The starting design was a 91-residue helical minibinder set against a carboxypeptidase-like protein from Flavobacteriaceae. All structures and binding effects described here came from computation, not experiment.

Target sequence: MRYLTVLVFILFSGFCFSQNNGSIQGIVLDGEINDEPLMYANVFIEGTTVASSSDENGLFYFQNLADGNYTLVYSFAGYETKKLNVKVASSQKTSVSVSLSARTISFTDSSSLIKSEKGKD

Starting binder: SIEKLIERLIRLAKRLVQVLAMLYGGKAEDVDLDDFETIVEKFLKLIEKLMKKVKDNEKYEKQLKELKKAFKLLLKKVKEYKKKKEEEENN

The two are predicted to dock like this:
């Protein structure tokens, strides 16, 4: 009787000690504008539904991560998607910095669209 | 500074117009349209917040009004393109 109670306590103690307290913090930069902060870029952990967005200062955070290797996927509309492998250790902050570059854009295409919109204003 | 933030917004507006041109030209079909729409909406909210902060500055108020018009037009065009693509996929 008492051994079953002790066994259950040991099992629950194991769950309590498996804390997910690693974190990732970082900054997303705009490679098209002298590496200024890139606002509202999407950052997610590949293979999961865990996602974050950069703020007005280009900053993003992930918290409550277990030890392991993570692949961060960085995207912004019209920019090249980048992936970065990051190693996370419990009770530590992992800091990363990434610069995103725009995809090649034809001046002819953008000039035509700009003229059309200006003409309607 | 607020001036630097406005300058960043102006440059981003121009970049996003270029992305829109790529979409209409068929050169950017892998752009996530839901993400693009969400980003433009977030910038519009930021611009409206900044307009409240700079009510007494005519220069910044004028710049932010032009930015608001640009981002509203971007939002309209992204929504039109998104609807067009959804209709093509359903048909």
């Amino acid at each position: 009787m008492r051994y079953l109670t002790v066994l259950v306590f040991i099992l629950f103690s194991g769950f309590c000690f498996s804390q997910n307290n690693g974190s990732i913090q970082g900054i997303v930069l705009d490679g098209e504008i002298n590496d200024e902060p890139l606002m509202y870029a999407n950052v997610f952990i590949e293979g999961t539904t865990v996602a974050s967005s950069s703020d007005e200062n280009g900053l993003f955070y992930f918290q409550n991560l277990a030890d392991g290797n993570y692949t961060l996927v960085y995207s912004f509309a019209g920019y090249e998607t980048k992936k970065l492998n990051v190693k996370v250790a419990s009770s530590q902050k992992t800091s990363v910095s990434v610069s995103l570059s725009a995809r090649t854009i034809s001046f002819t295409d953008s000039s035509s669209l700009i003229k059309s919109e200006k003409g309607k204003d | 500074s607020i001036e630097k933030l406005i300058e960043r917004l102006i440059r981003l507006a121009k970049r996003l117009v270029q992305v829109l041109a790529m979409l209409y030209g068929g050169k950017a079909e892998d752009v996530d349209l839901d993400d693009f729409e969400t980003i433009v909406e977030k910038f519009l909210k930021l611009i409206e917040k900044l307009m409240k902060k700079v009510k007494d500055n005519e220069k910044y108020e004028k710049q932010l009004k032009e930015l608001k018009k640009a981002f509203k037009l971007l939002l309209k065009k992204v929504k039109e393109y998104k609807k067009k693509k959804e209709e093509e996929e359903n048909n």

Helix 1 of the binder lay along the target's loops: L5 and L9 met target M39, L12 met F76, and R8, R11 and R15 formed salt bridges with E36 or E32. Helix 2 set F36, I39, K42 and F43 against a largely nonpolar surface formed by target M39, Y40, F76 and A77. Helix 3 reached E117, near the target's C-terminus.

## Trial 1: L12→D

With L12→D in helix 1, the design was a poorer predicted binder. Leucine had rested against target F76, and the variant had no reliable docked arrangement. A short, charged side chain probably paid to shed water there without replacing the hydrophobic contact.

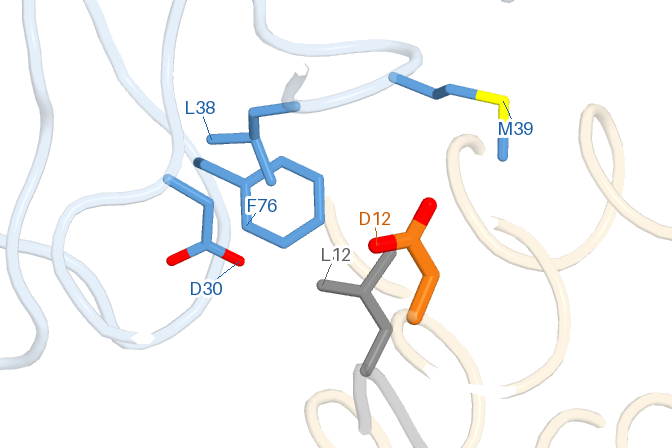
L12→D near target D30, L38, M39 and F76, with the old side chain gray, the new one orange and target residues blue. In every panel, a dashed line is a polar contact in that particular model; only those that persist from model to model count as bonds in the text.

## Trial 2: K4→R

K4→R left predicted binding about the same. Neither side chain at this helix 1 position held a steady contact with the target, and the charge was conserved. The salt bridge from binder R15 to target E32 disappeared at no evident cost. The starting design remained the best so far.

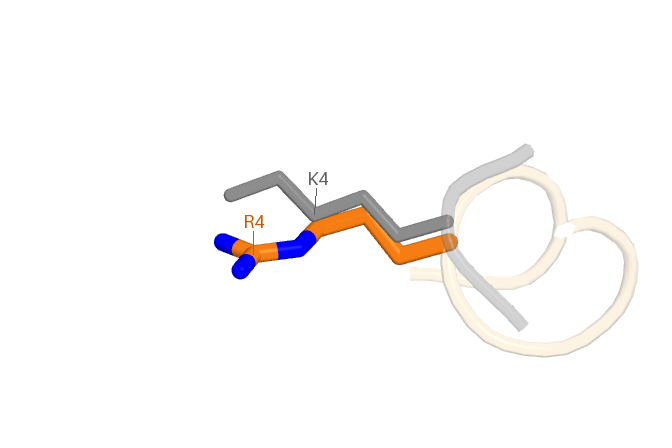
K4→R, with no target residue close enough to draw.

## Trial 3: L9→I

L9→I was predicted to improve binding and was carried forward. Isoleucine only grazed target M39, where leucine had packed against it, but its helix 1 neighbours gained: L12 reached target L38, and L16 reached F76. Binder F43 lost its contact with F76. The β-branched side chain may have let the helix settle more favorably.

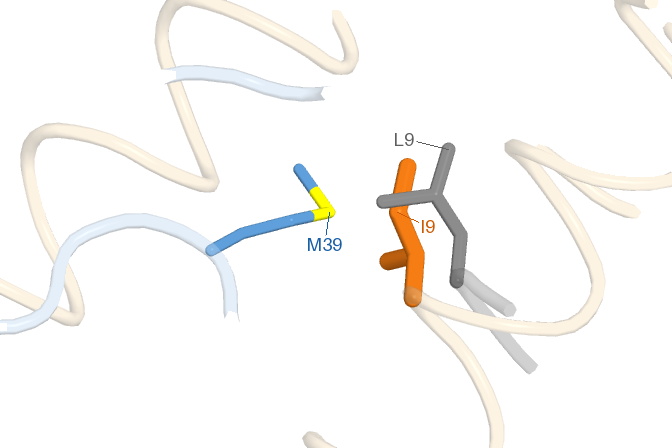
L9→I beside target M39.

## Trial 4: R15→A

The R15→A variant was predicted to bind far more weakly than the best design so far. This helix 1 arginine had only brushed target E32, Y79, A102 and I105, yet with alanine the binder could not be placed with confidence. Such light contacts do not explain so large a loss, though a long cation may suit the neighbourhood of acidic E32.

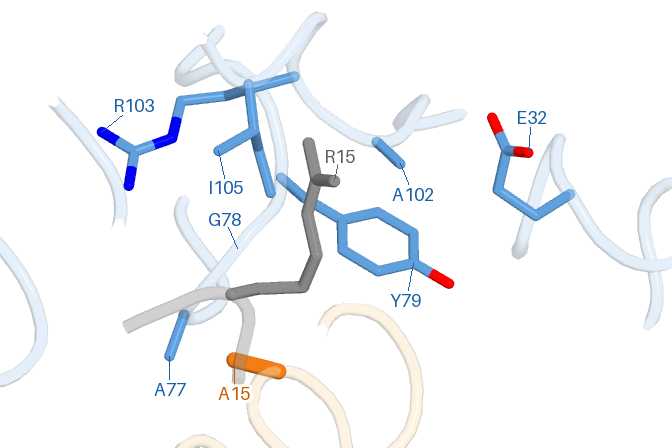
R15→A among target E32, A77, G78, Y79, A102, R103 and I105.

## Trial 5: L73→I

Predicted binding hardly moved with L73→I in helix 3. Leucine had lain against target E117, while isoleucine made no lasting contact. That peripheral touch seemed to contribute little, and leucine stayed.

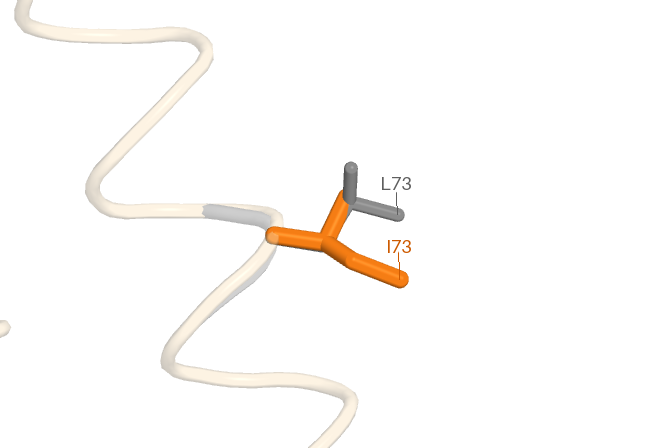
L73→I, with the old binder laid onto the new pose and no target residue close enough to draw.

## Trial 6: I39→Y

I39→Y was predicted to impair binding. Isoleucine had packed from helix 2 onto target F76, and tyrosine left the docking uncertain. Its longer ring and polar hydroxyl probably did not fit a space suited to a compact aliphatic group.

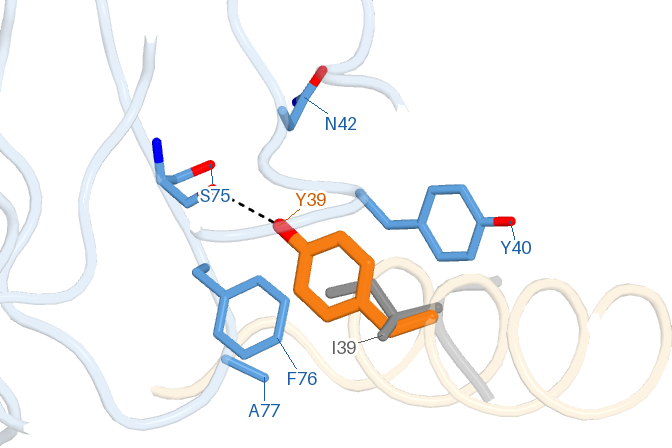
I39→Y near target Y40, N42, S75, F76 and A77.

## Trial 7: I9→E

I9→E made for a poorer predicted binder. Isoleucine's light touch on target M39 gave way to a complex with no dependable pose. Since leucine and isoleucine had both been accommodated, this helix 1 position seemed to need nonpolar character, whether for facing methionine or for packing the binder's own helices.

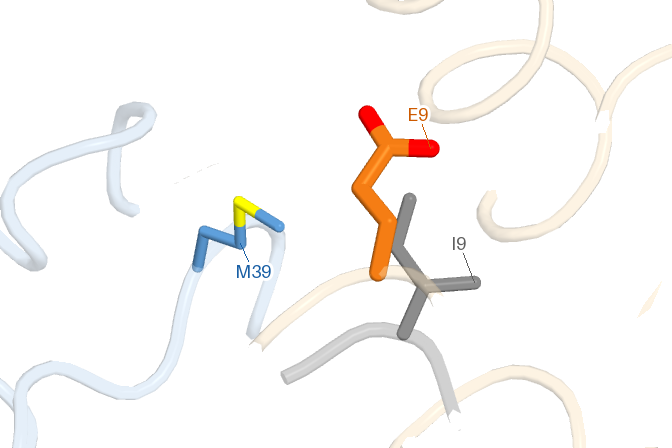
I9→E beside target M39.

## Trial 8: K42→V

Predicted binding was greatly impaired by K42→V in helix 2. Lysine had laid its aliphatic stem on target Y40 and hydrogen-bonded to S53, both strand residues. No convincing pose emerged with valine, which lacks the reach and the donor group, so both roles were probably lost together.

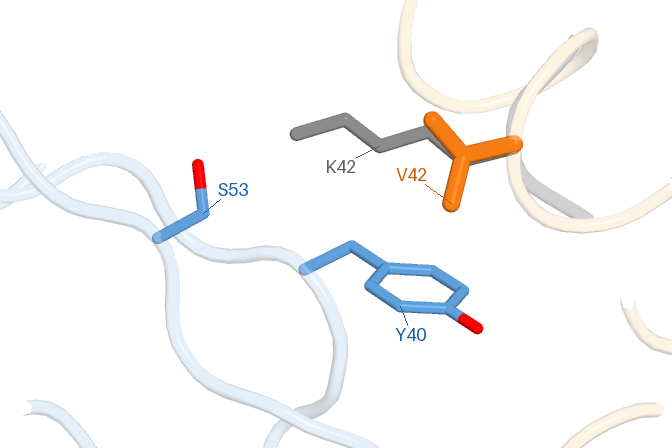
K42→V near target Y40 and S53, with the variant laid onto the earlier design's pose.

## Trial 9: F43→W

F43→W gave a much poorer predicted binder. Phenylalanine in helix 2 had nestled against target M39 and Y40, whereas the tryptophan variant found no well-defined position on the target. Being aromatic was not enough, and the larger indole probably crowded a close-fitting site.

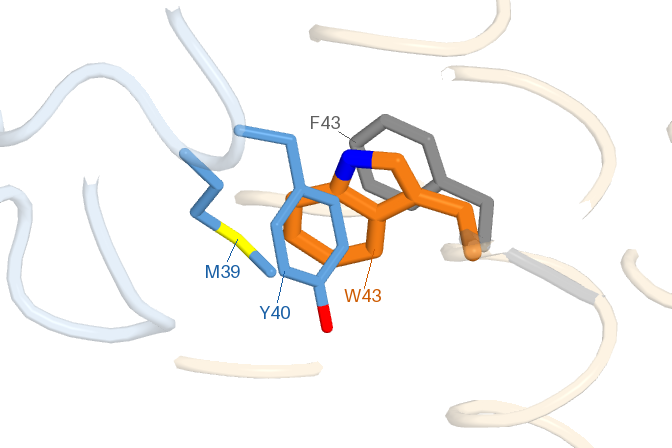
F43→W near target M39 and Y40, with the variant laid onto the earlier design's pose.

## Trial 10: K69→E

K69→E made no appreciable difference to predicted binding. Neither residue engaged the target steadily, which probably explains why a charge reversal was tolerated at this spot on helix 3. The replacement was not kept.

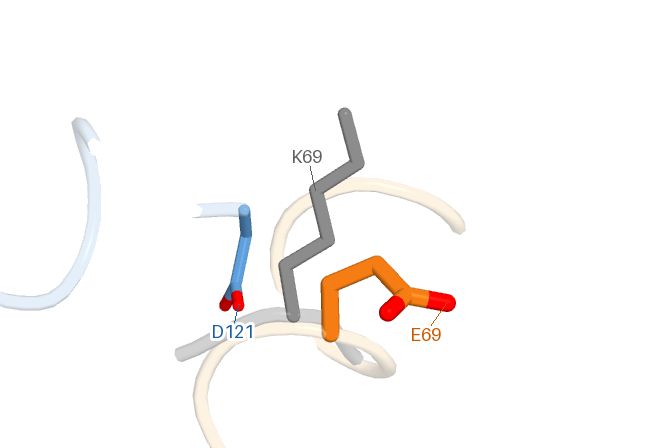
K69→E with target D121.

## Trial 11: R11→Q

After R11→Q, the design was about as good a predicted binder as before. Glutamine preserved this helix 1 position's packing on target I33 but gave up the salt bridge to E36. Water may compete well for that ion pair, leaving it worth little. The best design so far still carried only L9→I.

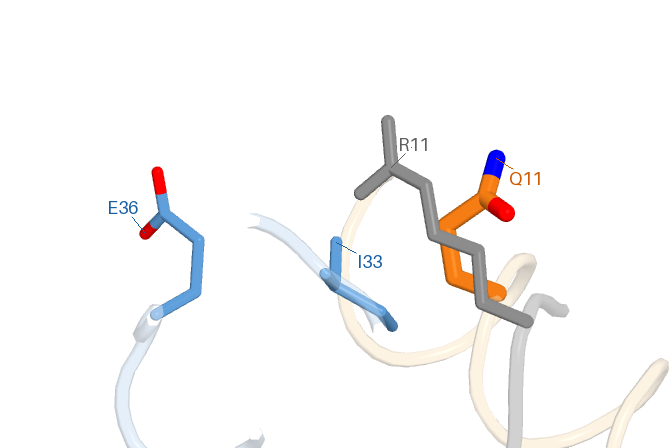
R11→Q beside target I33 and E36.

## Trial 12: L12→F

With L12→F, the design was predicted to bind more weakly. Leucine by now sat among target L38, M39 and F76, and phenylalanine yielded no trustworthy complex. Taken with the aspartate result, this suggested a pocket selective for size and shape as well as hydrophobicity.

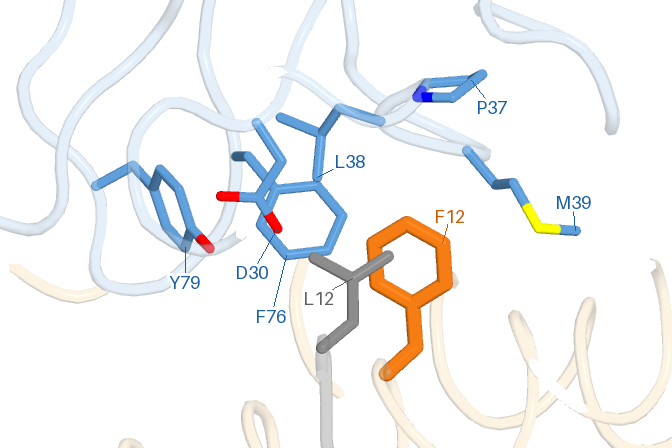
L12→F among target D30, P37, L38, M39, F76 and Y79.

## Trial 13: L73→A

L73→A left predicted binding essentially unchanged and was set aside. Like isoleucine, alanine lost the contact with target E117, reinforcing the impression that this part of helix 3 supplied little to the interface.

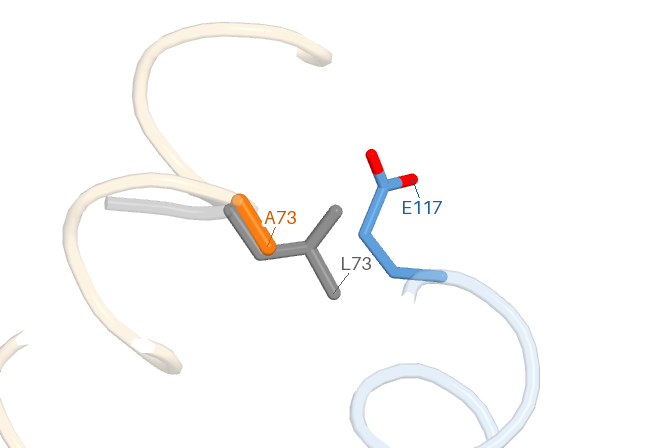
L73→A with target E117.

## Trial 14: D35→Q

D35→Q was predicted to improve binding greatly, and it joined L9→I in the best design so far. Aspartate in helix 2 had hydrogen-bonded to target N42. Glutamine instead bonded to the backbone of S75 and A77 and to the S75 side chain, while packing on F76. The likely advantage was a longer, neutral amide that can both donate and accept hydrogen bonds, satisfying polar groups beside a hydrophobic patch without burying a charge.

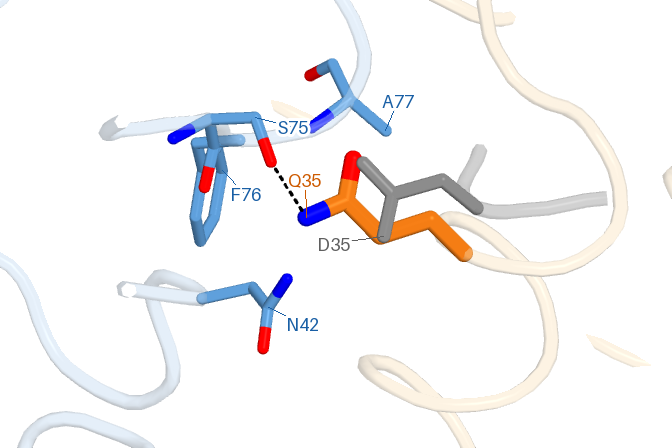
D35→Q near target N42, S75, F76 and A77.

## Trial 15: R8→Y

R8→Y was predicted to weaken binding sharply. From helix 1, arginine had run along target P37 and M39 and hydrogen-bonded to the E56 backbone. Tyrosine bonded to target D30 instead and packed against D30, I33, E36 and M39. Elsewhere, binder K27 gained a salt bridge to target D109, but L16 lost its contact with F76 and K42 its bond to S53. The new contacts apparently could not repay the lost backbone anchor and the disturbance across both helices.

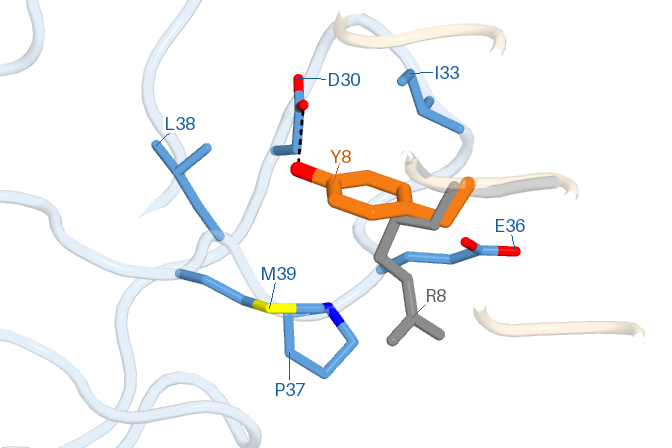
R8→Y near target D30, I33, E36, P37, L38 and M39, with the old binder laid onto the new pose.

## Trial 16: V31→T

The V31→T design was predicted to bind more tightly, and the replacement was kept. Valine in helix 2 had touched target A77 and G78, while the similarly sized but polar threonine made no steady contact. The pose shifted: binder D32 formed a salt bridge with target R103, Q35 added packing on A77, and V19 left G78. The benefit probably came from this repositioning.

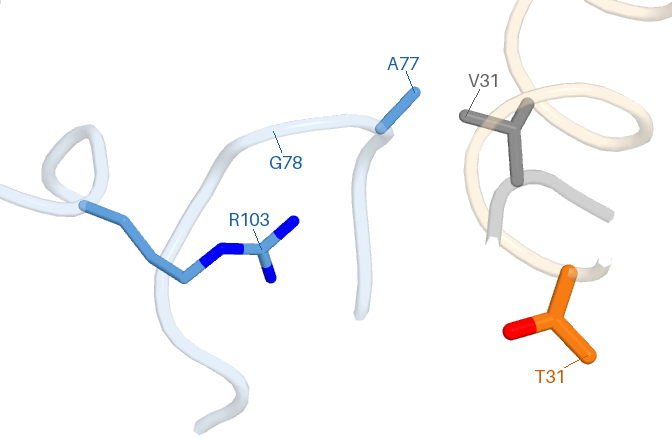
V31→T near target A77, G78 and R103.

## The resulting design

The best design overall carried L9→I + V31→T + D35→Q. It was a far better predicted binder than the start, with a confidently modelled interface.

Final binder: SIEKLIERIIRLAKRLVQVLAMLYGGKAEDTDLDQFETIVEKFLKLIEKLMKKVKDNEKYEKQLKELKKAFKLLLKKVKEYKKKKEEEENN

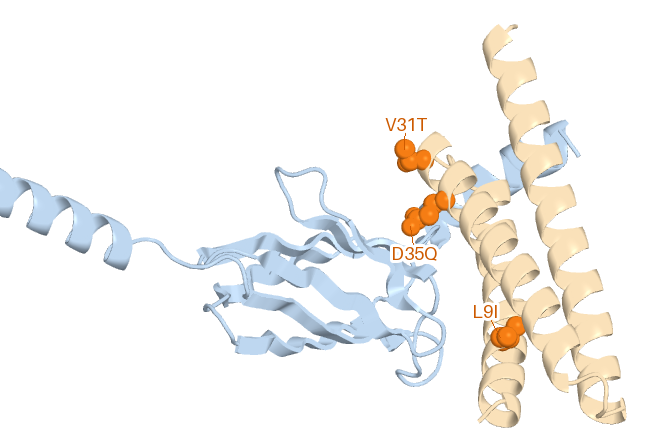
The final complex, with the target pale blue, the binder pale orange and side chains that differ from the start as orange spheres.

## What this target wants

The predictions favor a binder whose first two helices cover target L38, M39, Y40 and F76 with closely fitted nonpolar side chains: isoleucine at binder position 9, leucine at 12, isoleucine at 39 and phenylalanine at 43. They disfavor acidic residues at 9 and 12, and bulkier aromatics at 12, 39 and 43.

Around that patch, they favor long polar side chains. Binder Q35, the largest gain, bonds to target S75 and the A77 backbone, K42 spans Y40 to S53, R8 reaches the E56 backbone, and R15 meets E32 and Y79 in the final model. Shortening R15 or K42, or putting tyrosine at 8, carries a heavy predicted cost. Threonine is preferred to valine at 31, in a pose that pairs binder D32 with target R103. Positions 4, 11, 69 and 73 tolerated the replacements tried, but offered no predicted gain.